Target, a Trm112 family protein from unclassified Gammaproteobacteria: MSIENSFLEYICCPITKQPLDFVSKELLSKINHSINKSKISRKDGRSIDYSLTNALITKDKTIIYPVYDDFPILIEDYAILMEQIK

Starting nanobody binder, numbered sequentially along its chain: QVQLAETGGGLVQPGGARTLSCAASESMSSFIIVGWYRQAPGKPRELVAEIIGASTTNYGDSLKGRFTISRDNAANTVNLQMNNLAPEDTALYYCNAIRAINGIYDEYWGQGTQVTVSS

Co-folded model of the target and the binder:
Amino acid sequence: MSIENSFLEYICCPITKQPLDFVSKELLSKINHSINKSKISRKDGRSIDYSLTNALITKDKTIIYPVYDDFPILIEDYAILMEQIK
Amino acid sequence: QVQLAETGGGLVQPGGARTLSCAASESMSSFIIVGWYRQAPGKPRELVAEIIGASTTNYGDSLKGRFTISRDNAANTVNLQMNNLAPEDTALYYCNAIRAINGIYDEYWGQGTQVTVSS
């Protein structure tokens, strides 16, 4: 199932309970550029050496979750803090 | 309940190679994340390798190049090829899988298979 706006109404950030939105194409490019140029870590402390194909972000723009194959990875360990992204 | 079964452990000489295999009681394609972890005595469990979604791989620090994870949907296994093994690779290796249903994430672990690299 593709992720749609109505689907977003039924999911939230597992850490903060905030609503989630898709990142823009511009922000996704910025995130992936940062992953390529610097050491970006997941919340579990592991480094990320993979590009995101899509992502969701909290309303306050602080936490990102990857989306792979149209499936969101809403798991705290896989969260990425925006403070790491330039 | 999902069951994961590891095979392929045992004693290996330094510099040697070994392939671990994990079989699942349900289709491997039903898991959004599959992977291998290891735990050496006195150390925390650590990520060895994982596949996120269909084909995105991630490896533990300094293991990329020596270790390769792959999923074989026809055999219904996830495999870990380990090359150039050293005594520091001695550990209990666990298969791990995560399934998501309606926003609920269930995590499954195998019992582990011991890999011992002799000095």
């Amino acid at each position: 199932m593709s992720i749609e706006n109505s689907f977003l109404e039924y999911i939230c950030c597992p850490i903060t309970k905030q609503p989630l939105d898709f990142v823009s194409k511009e922000l996704l490019s910025k995130i992936n550029h940062s992953i390529n140029k610097s050491k970006i870590s997941r919340k579990d402390g592991r480094s990320i050496d993979y590009s995101l194909t899509n992502a969701l972000i909290t309303k306050d723009k602080t936490i990102i979750y990857p989306v792979y194959d149209d499936f969101p990875i809403l798991i705290e360990d896989y969260a990425i803090l925006m403070e790491q992204i330039k | 309940q999902v069951q994961l079964a590891e095979t392929g452990g045992g004693l290996v000489q330094p510099g040697g190679a070994r392939t671990l295999s994990c079989a699942a009681s349900e289709s491997m394609s039903s898991f959004i994340i599959v992977g291998w972890y290891r735990q050496a005595p006195g150390k925390p469990r650590e990520l060895v390798a994982e596949i996120i979604g269909a084909s995105t791989t991630n490896y533990g620090d300094s293991l990329k190049g020596r270790f390769t994870i792959s999923r074989d949907n026809a055999a219904n296994t996830v495999n870990l090829q380990m090359n150039n093994l050293a005594p520091e690779d001695t550990a209990l290796y666990y298969c791990n899988a995560i399934r998501a249903i309606n926003g609920i994430y269930d995590e499954y672990w195998g019992q582990g298979t011991q890999v011992t690299v002799s000095s």

All structures and binding effects described here are computed, not measured.

## Variant 1

Q: What follows from swapping the binder's isoleucine 32 to valine and alanine 100 to asparagine?

A: Computed binding goes down, so the starting design remains the running best. In CDR1, Val32 still rests against target Phe71, while CDR3's Asn100 only grazes that ring. These contacts leave the drop unexplained.

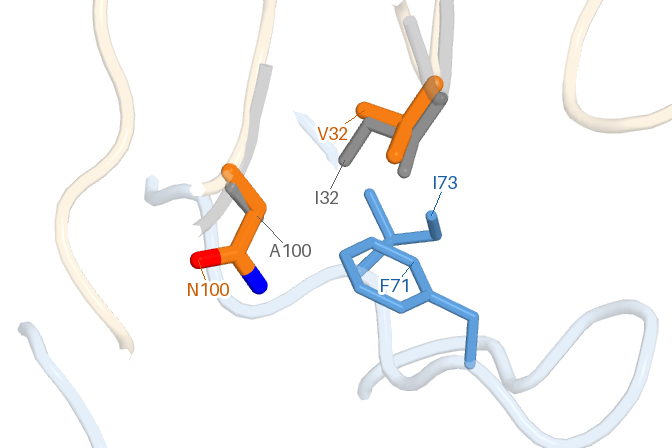
Isoleucine 32 to valine and alanine 100 to asparagine near target Phe71 and Ile73, with old side chains gray, new ones orange and target residues blue. Throughout, dashed lines are the polar contacts of just the one model drawn; the discussion ignores those that don't recur across predictions.

## Variant 2

Q: What about threonine 56 to proline and threonine 57 to aspartate, in CDR2?

A: The pair is predicted to diminish binding, and no reliable pose emerges. Thr56 lies against target Tyr50 and Tyr68, and Thr57 brushes target Asp49. Proline might distort the loop, or aspartate might repel Asp49.

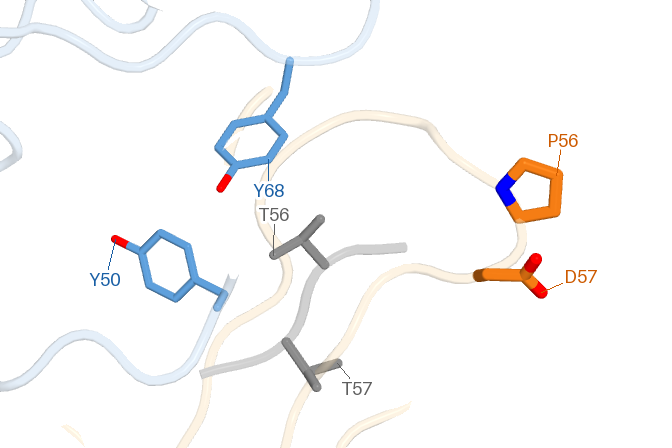
Threonine 56 to proline and threonine 57 to aspartate, overlaid on the earlier pose beside target Tyr50 and Tyr68.

## Variant 3

Q: How do isoleucine 33 to threonine, glycine 53 to asparagine and tyrosine 105 to histidine fare?

A: This is a far poorer predicted binder, with no dependable placement. Ile33 normally meets target Tyr78, and Tyr105 covers target Leu74 and Ile75. Smaller, polar replacements may weaken that packing, though Asn53 could also contribute.

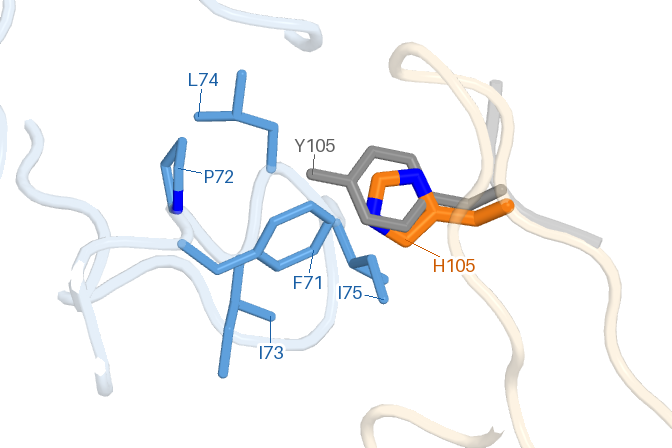
Tyrosine 105 to histidine beside target Phe71 through Ile75.

## Variant 4

Q: What does glycine 103 to phenylalanine do in CDR3?

A: Computed binding goes up, making this the running best. Glycine has no stable contact, whereas Phe103 nestles against target Phe7, Ile11 and Pro72, probably shielding this hydrophobic patch from water.

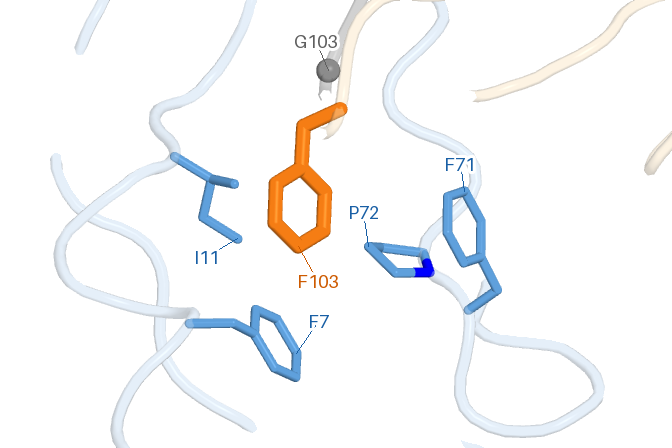
Glycine 103 to phenylalanine among target Phe7, Ile11, Phe71 and Pro72.

## Variant 5

Q: What happens with glycine 53 to aspartate, alanine 54 to leucine and phenylalanine 103 to isoleucine?

A: The swaps are predicted to be strongly deleterious, and the pose becomes uncertain. Asp53 may repel target Asp69, which Ala54's backbone normally hydrogen-bonds. Leu54's bulk or the missing Phe103 ring could matter too.

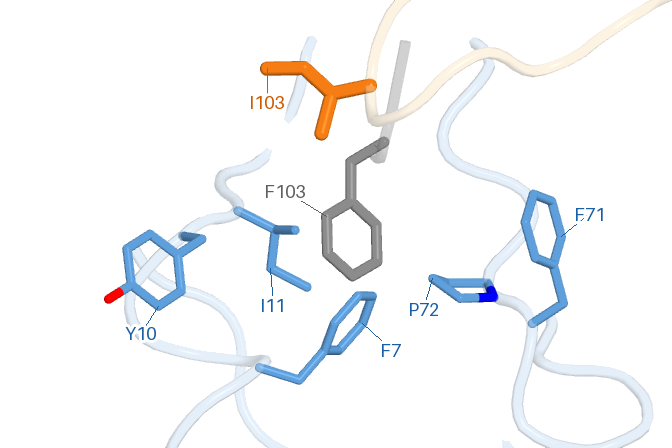
Phenylalanine 103 to isoleucine near target Phe7, Ile11 and Pro72.

## Variant 6

Q: What is the effect of asparagine 58 to lysine in CDR2?

A: It is predicted to diminish binding. Lys58 keeps asparagine's contact with target Tyr50, adding hydrogen bonds to target Ser47 and a salt bridge to target Asp49. However, the binder's Lys64 loses its own bridge to Asp49, suggesting the lysines compete.

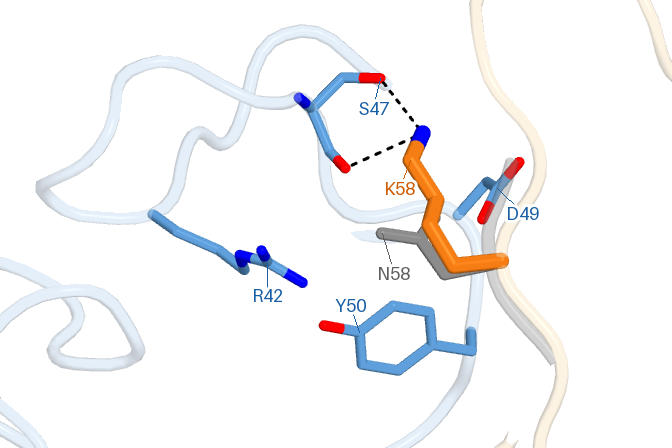
Asparagine 58 to lysine near target Ser47, Asp49 and Tyr50.

## Variant 7

Q: How does threonine 56 to valine compare?

A: The swap is predicted to be neutral and is not kept. Similar in shape, valine touches target Tyr50 and Tyr68 just as threonine does, so the hydroxyl seems dispensable.

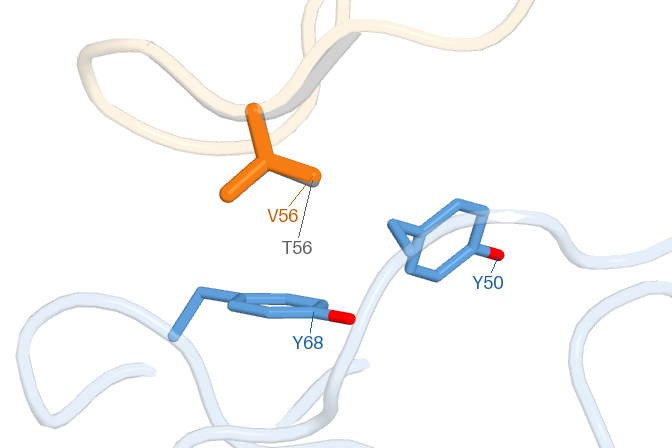
Threonine 56 to valine beside target Tyr50 and Tyr68.

## Variant 8

Q: What comes of glycine 53 to alanine with isoleucine 98 to arginine?

A: Computed binding stays about level, and the running best stands. Ala53 settles against target Tyr68, which glycine only skims. In CDR3, Arg98 retains isoleucine's contact with target Ile75 and adds a salt bridge to target Asp77. Losing Ala54's hydrogen bond to target Asp69 may offset these additions.

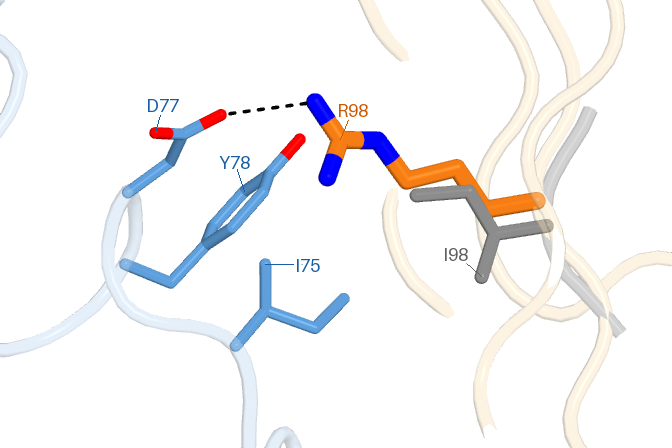
Isoleucine 98 to arginine near target Ile75, Asp77 and Tyr78.

## Variant 9

Q: What about isoleucine 32 to phenylalanine, glycine 53 to valine and tyrosine 105 to isoleucine?

A: Computed binding goes down sharply. Phe32 preserves its position's contacts, but Ile105 reaches only target Ile75, giving up tyrosine's other packing and its hydrogen bonds to the target backbone. Val53 presses on target Tyr68 and Asp69 and may crowd CDR2, where Ile52 and Ala54 lose contacts.

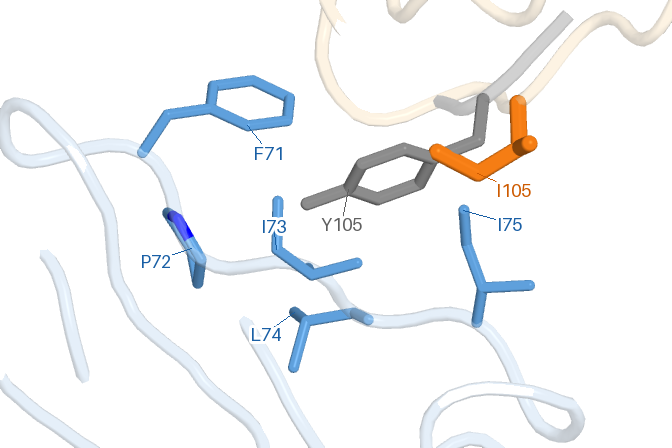
Tyrosine 105 to isoleucine beside target Phe71 through Ile75.

## Variant 10

Q: How do alanine 54 to glycine and phenylalanine 103 to asparagine perform?

A: They yield a poorer predicted binder. Gly54 preserves the backbone hydrogen bond to target Asp69. Asn103 bonds to target Tyr10's backbone and touches Ile11 but leaves Phe7 and Pro72, plausibly a poor exchange for a ring on a hydrophobic patch.

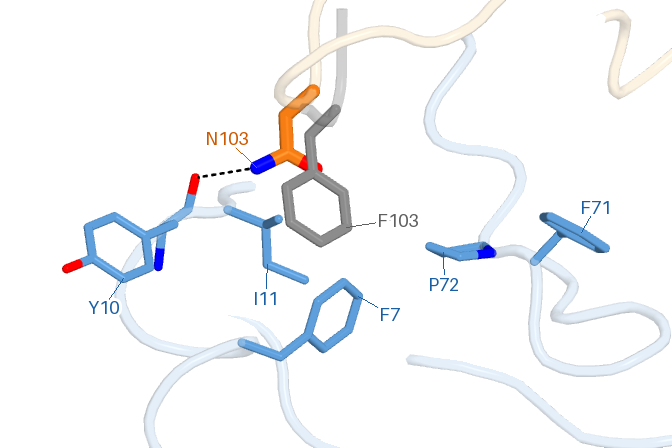
Phenylalanine 103 to asparagine near target Phe7, Tyr10, Ile11 and Pro72.

## Variant 11

Q: What does isoleucine 33 to leucine do in CDR1?

A: It is predicted to be deleterious. Leucine still meets target Tyr78, but the binder's Ile32 and Ile52 both lose target Ile73. The different branching may unsettle the surrounding fit.

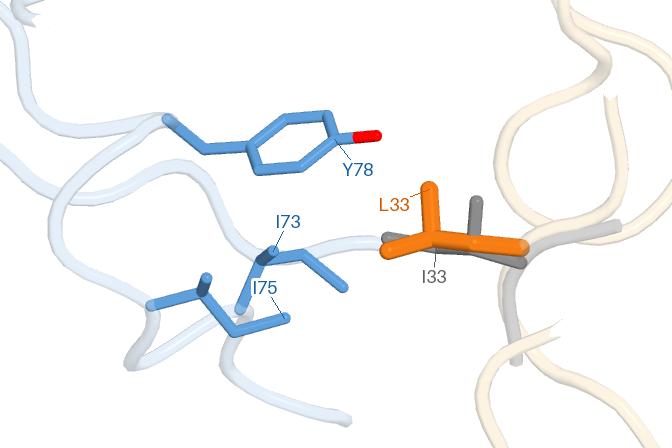
Isoleucine 33 to leucine near target Ile73, Ile75 and Tyr78.

## Variant 12

Q: What follows from phenylalanine 31 to arginine and serine 55 to glycine?

A: The pair is predicted to diminish binding greatly. Neither original residue holds a lasting contact, nor does Gly55. Arg31 and Ile33 now meet target Phe71, while Ile32 leaves it and Ile52 leaves target Tyr78. This reshuffling does not clearly explain so large a drop.

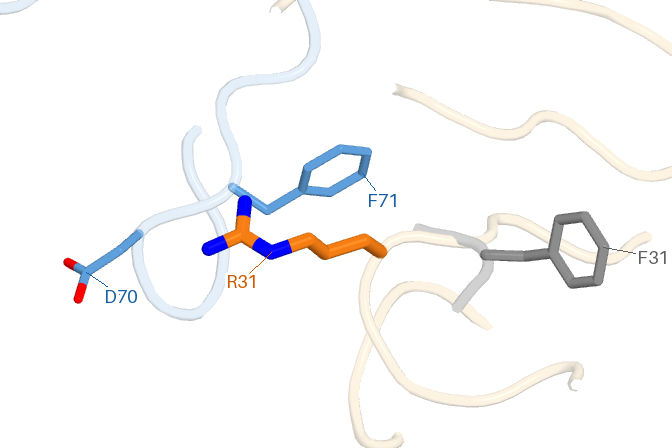
Phenylalanine 31 to arginine near target Asp70 and Phe71.

## Variant 13

Q: What happens with tyrosine 105 to serine?

A: Computed binding goes down steeply. Serine retains the hydrogen bonds to the backbone of target Pro72 and Leu74 and still touches Ile75, but no longer lies against Phe71 or Leu74. CDR1's contacts also shift. Hydrogen bonds apparently cannot make up for the missing ring.

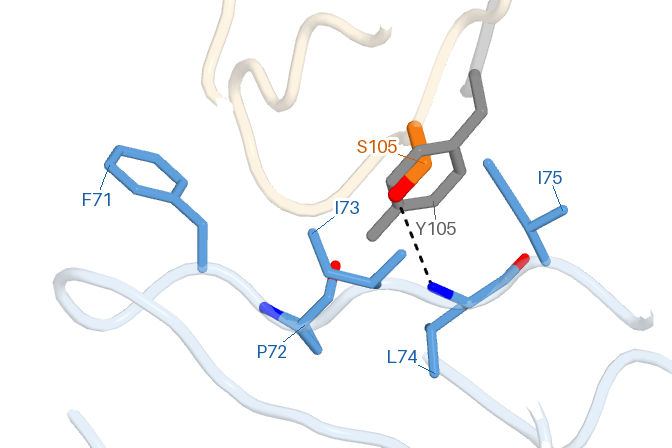
Tyrosine 105 to serine beside target Phe71 through Ile75.

## Variant 14

Q: How does glycine 53 to alanine fare with threonine 56 to valine?

A: The combination is predicted to boost binding and joins Phe103 in the running best. Ala53 gains packing on target Tyr68 and Val56 keeps target Tyr50 and Tyr68, although Ala54's hydrogen bond disappears. Each swap has appeared in a neutral variant; together they may form a better nonpolar surface for these rings.

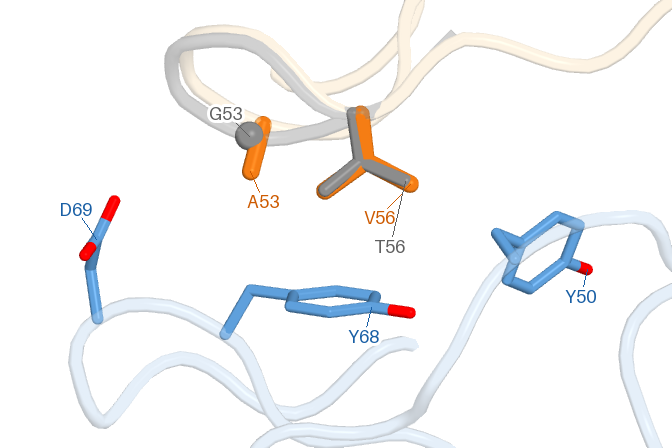
Threonine 56 to valine and glycine 53 to alanine beside target Tyr50, Tyr68 and Asp69.

## Variant 15

Q: What about asparagine 58 to tyrosine with tyrosine 105 to isoleucine?

A: The result is a much poorer predicted binder. Tyr58 hydrogen-bonds to target Tyr50 instead of packing against it, and Ile105 again keeps only target Ile75. Lys64's salt bridge and some packing by Ile52 and Ile98 also vanish, so both swaps may contribute.

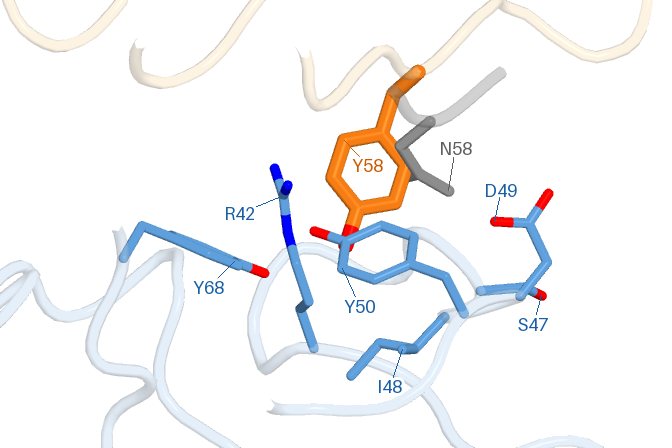
Asparagine 58 to tyrosine near target Ser47, Asp49 and Tyr50.

## Variant 16

Q: What comes of isoleucine 33 to valine, glutamate 50 to tyrosine and tyrosine 105 to glutamine?

A: They are predicted to be severely deleterious, leaving no trustworthy pose. The binder's Glu50 normally forms a salt bridge with target Arg42 and hydrogen-bonds to target Tyr78. Removing its charge, shortening Ile33 or losing Tyr105's ring could each be costly.

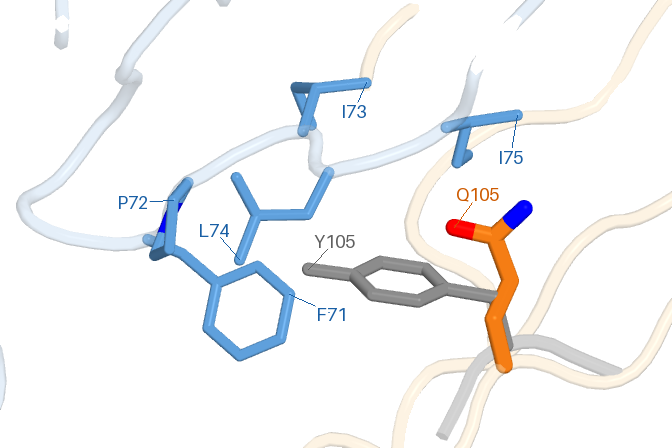
Tyrosine 105 to glutamine, overlaid on the earlier pose beside target Phe71 through Ile75.

## Variant 17

Q: How do isoleucine 98 to arginine, arginine 99 to lysine and isoleucine 101 to lysine compare?

A: The set is predicted to be neutral and is not adopted. Arg98 again keeps target Ile75 and pairs with target Asp77, while positions 99 and 101 form no persistent contacts before or after. The added salt bridge brings no evident net gain.

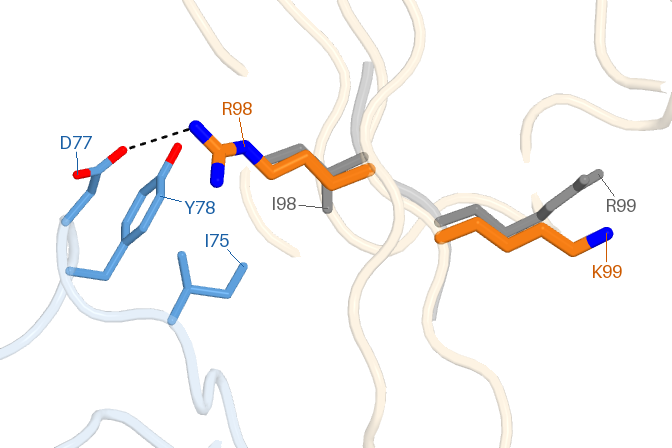
Isoleucine 98 to arginine and arginine 99 to lysine, with target Ile75, Asp77 and Tyr78.

## Variant 18

Q: What happens with phenylalanine 31 to arginine, serine 55 to glycine and isoleucine 98 to arginine?

A: Computed binding goes up, and all three swaps enter the running best. Arg98 pairs with target Asp77 and lies along target Ile75 and Tyr78. Arg31 takes over target Phe71 from Ile32, Phe103 also reaches that ring, and Gly55 makes no stable contact. The swaps at 31 and 55 fared badly without Ala53, Val56 and Arg98, so their effect appears to depend on context.

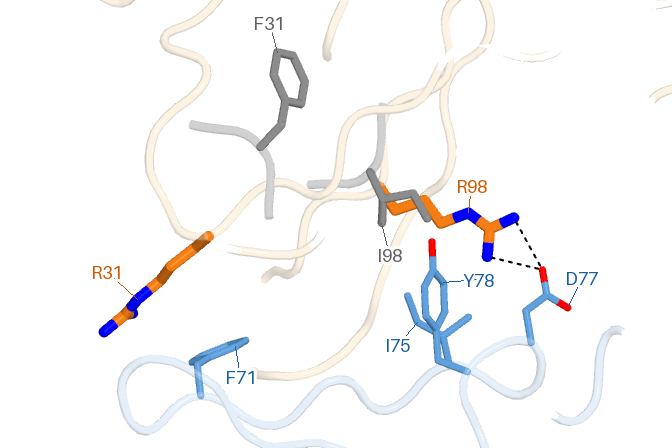
Isoleucine 98 to arginine and phenylalanine 31 to arginine near target Phe71, Ile75, Asp77 and Tyr78.

## What this target favors

Variant 18 is the best overall, a far better predicted binder than the start, with a confidently modelled interface. It carries Arg31, Ala53, Gly55, Val56, Arg98 and Phe103.

Final sequence: QVQLAETGGGLVQPGGARTLSCAASESMSSRIIVGWYRQAPGKPRELVAEIIAAGVTNYGDSLKGRFTISRDNAANTVNLQMNNLAPEDTALYYCNARRAINFIYDEYWGQGTQVTVSS

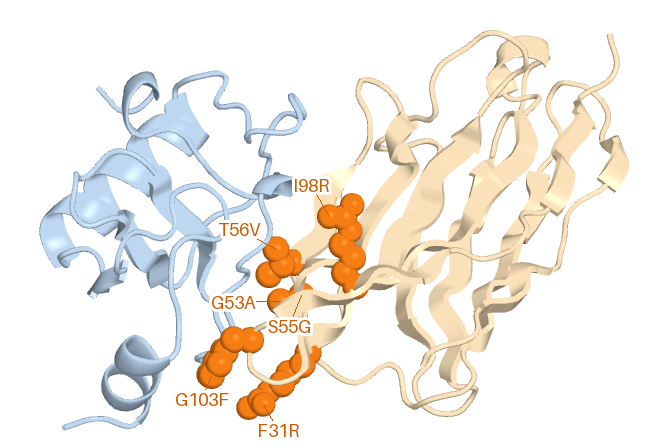
The final complex, with the target pale blue, the binder pale orange and side chains that differ from the start as orange spheres.

The predictions favor two aromatic anchors in CDR3: Phe103 on target Phe7, Ile11 and Pro72, and Tyr105 along target Phe71 through Ile75. Every variant replacing either loses computed binding.

Around target Tyr50, Tyr68 and Tyr78, they favor closely fitted nonpolar side chains: Ile33, Ile52, and Ala53 together with Val56. The favored design also pairs Glu50 with target Arg42, Lys64 with target Asp49 and Arg98 with target Asp77, though Arg98 accompanies a predicted gain only alongside Arg31 and Gly55.

The predictions argue against leucine at 33 and lysine at 58. Less certainly, because other swaps accompany them, they discourage anything larger than alanine at 53, proline at 56, aspartate at 57 and removing the charge at 50.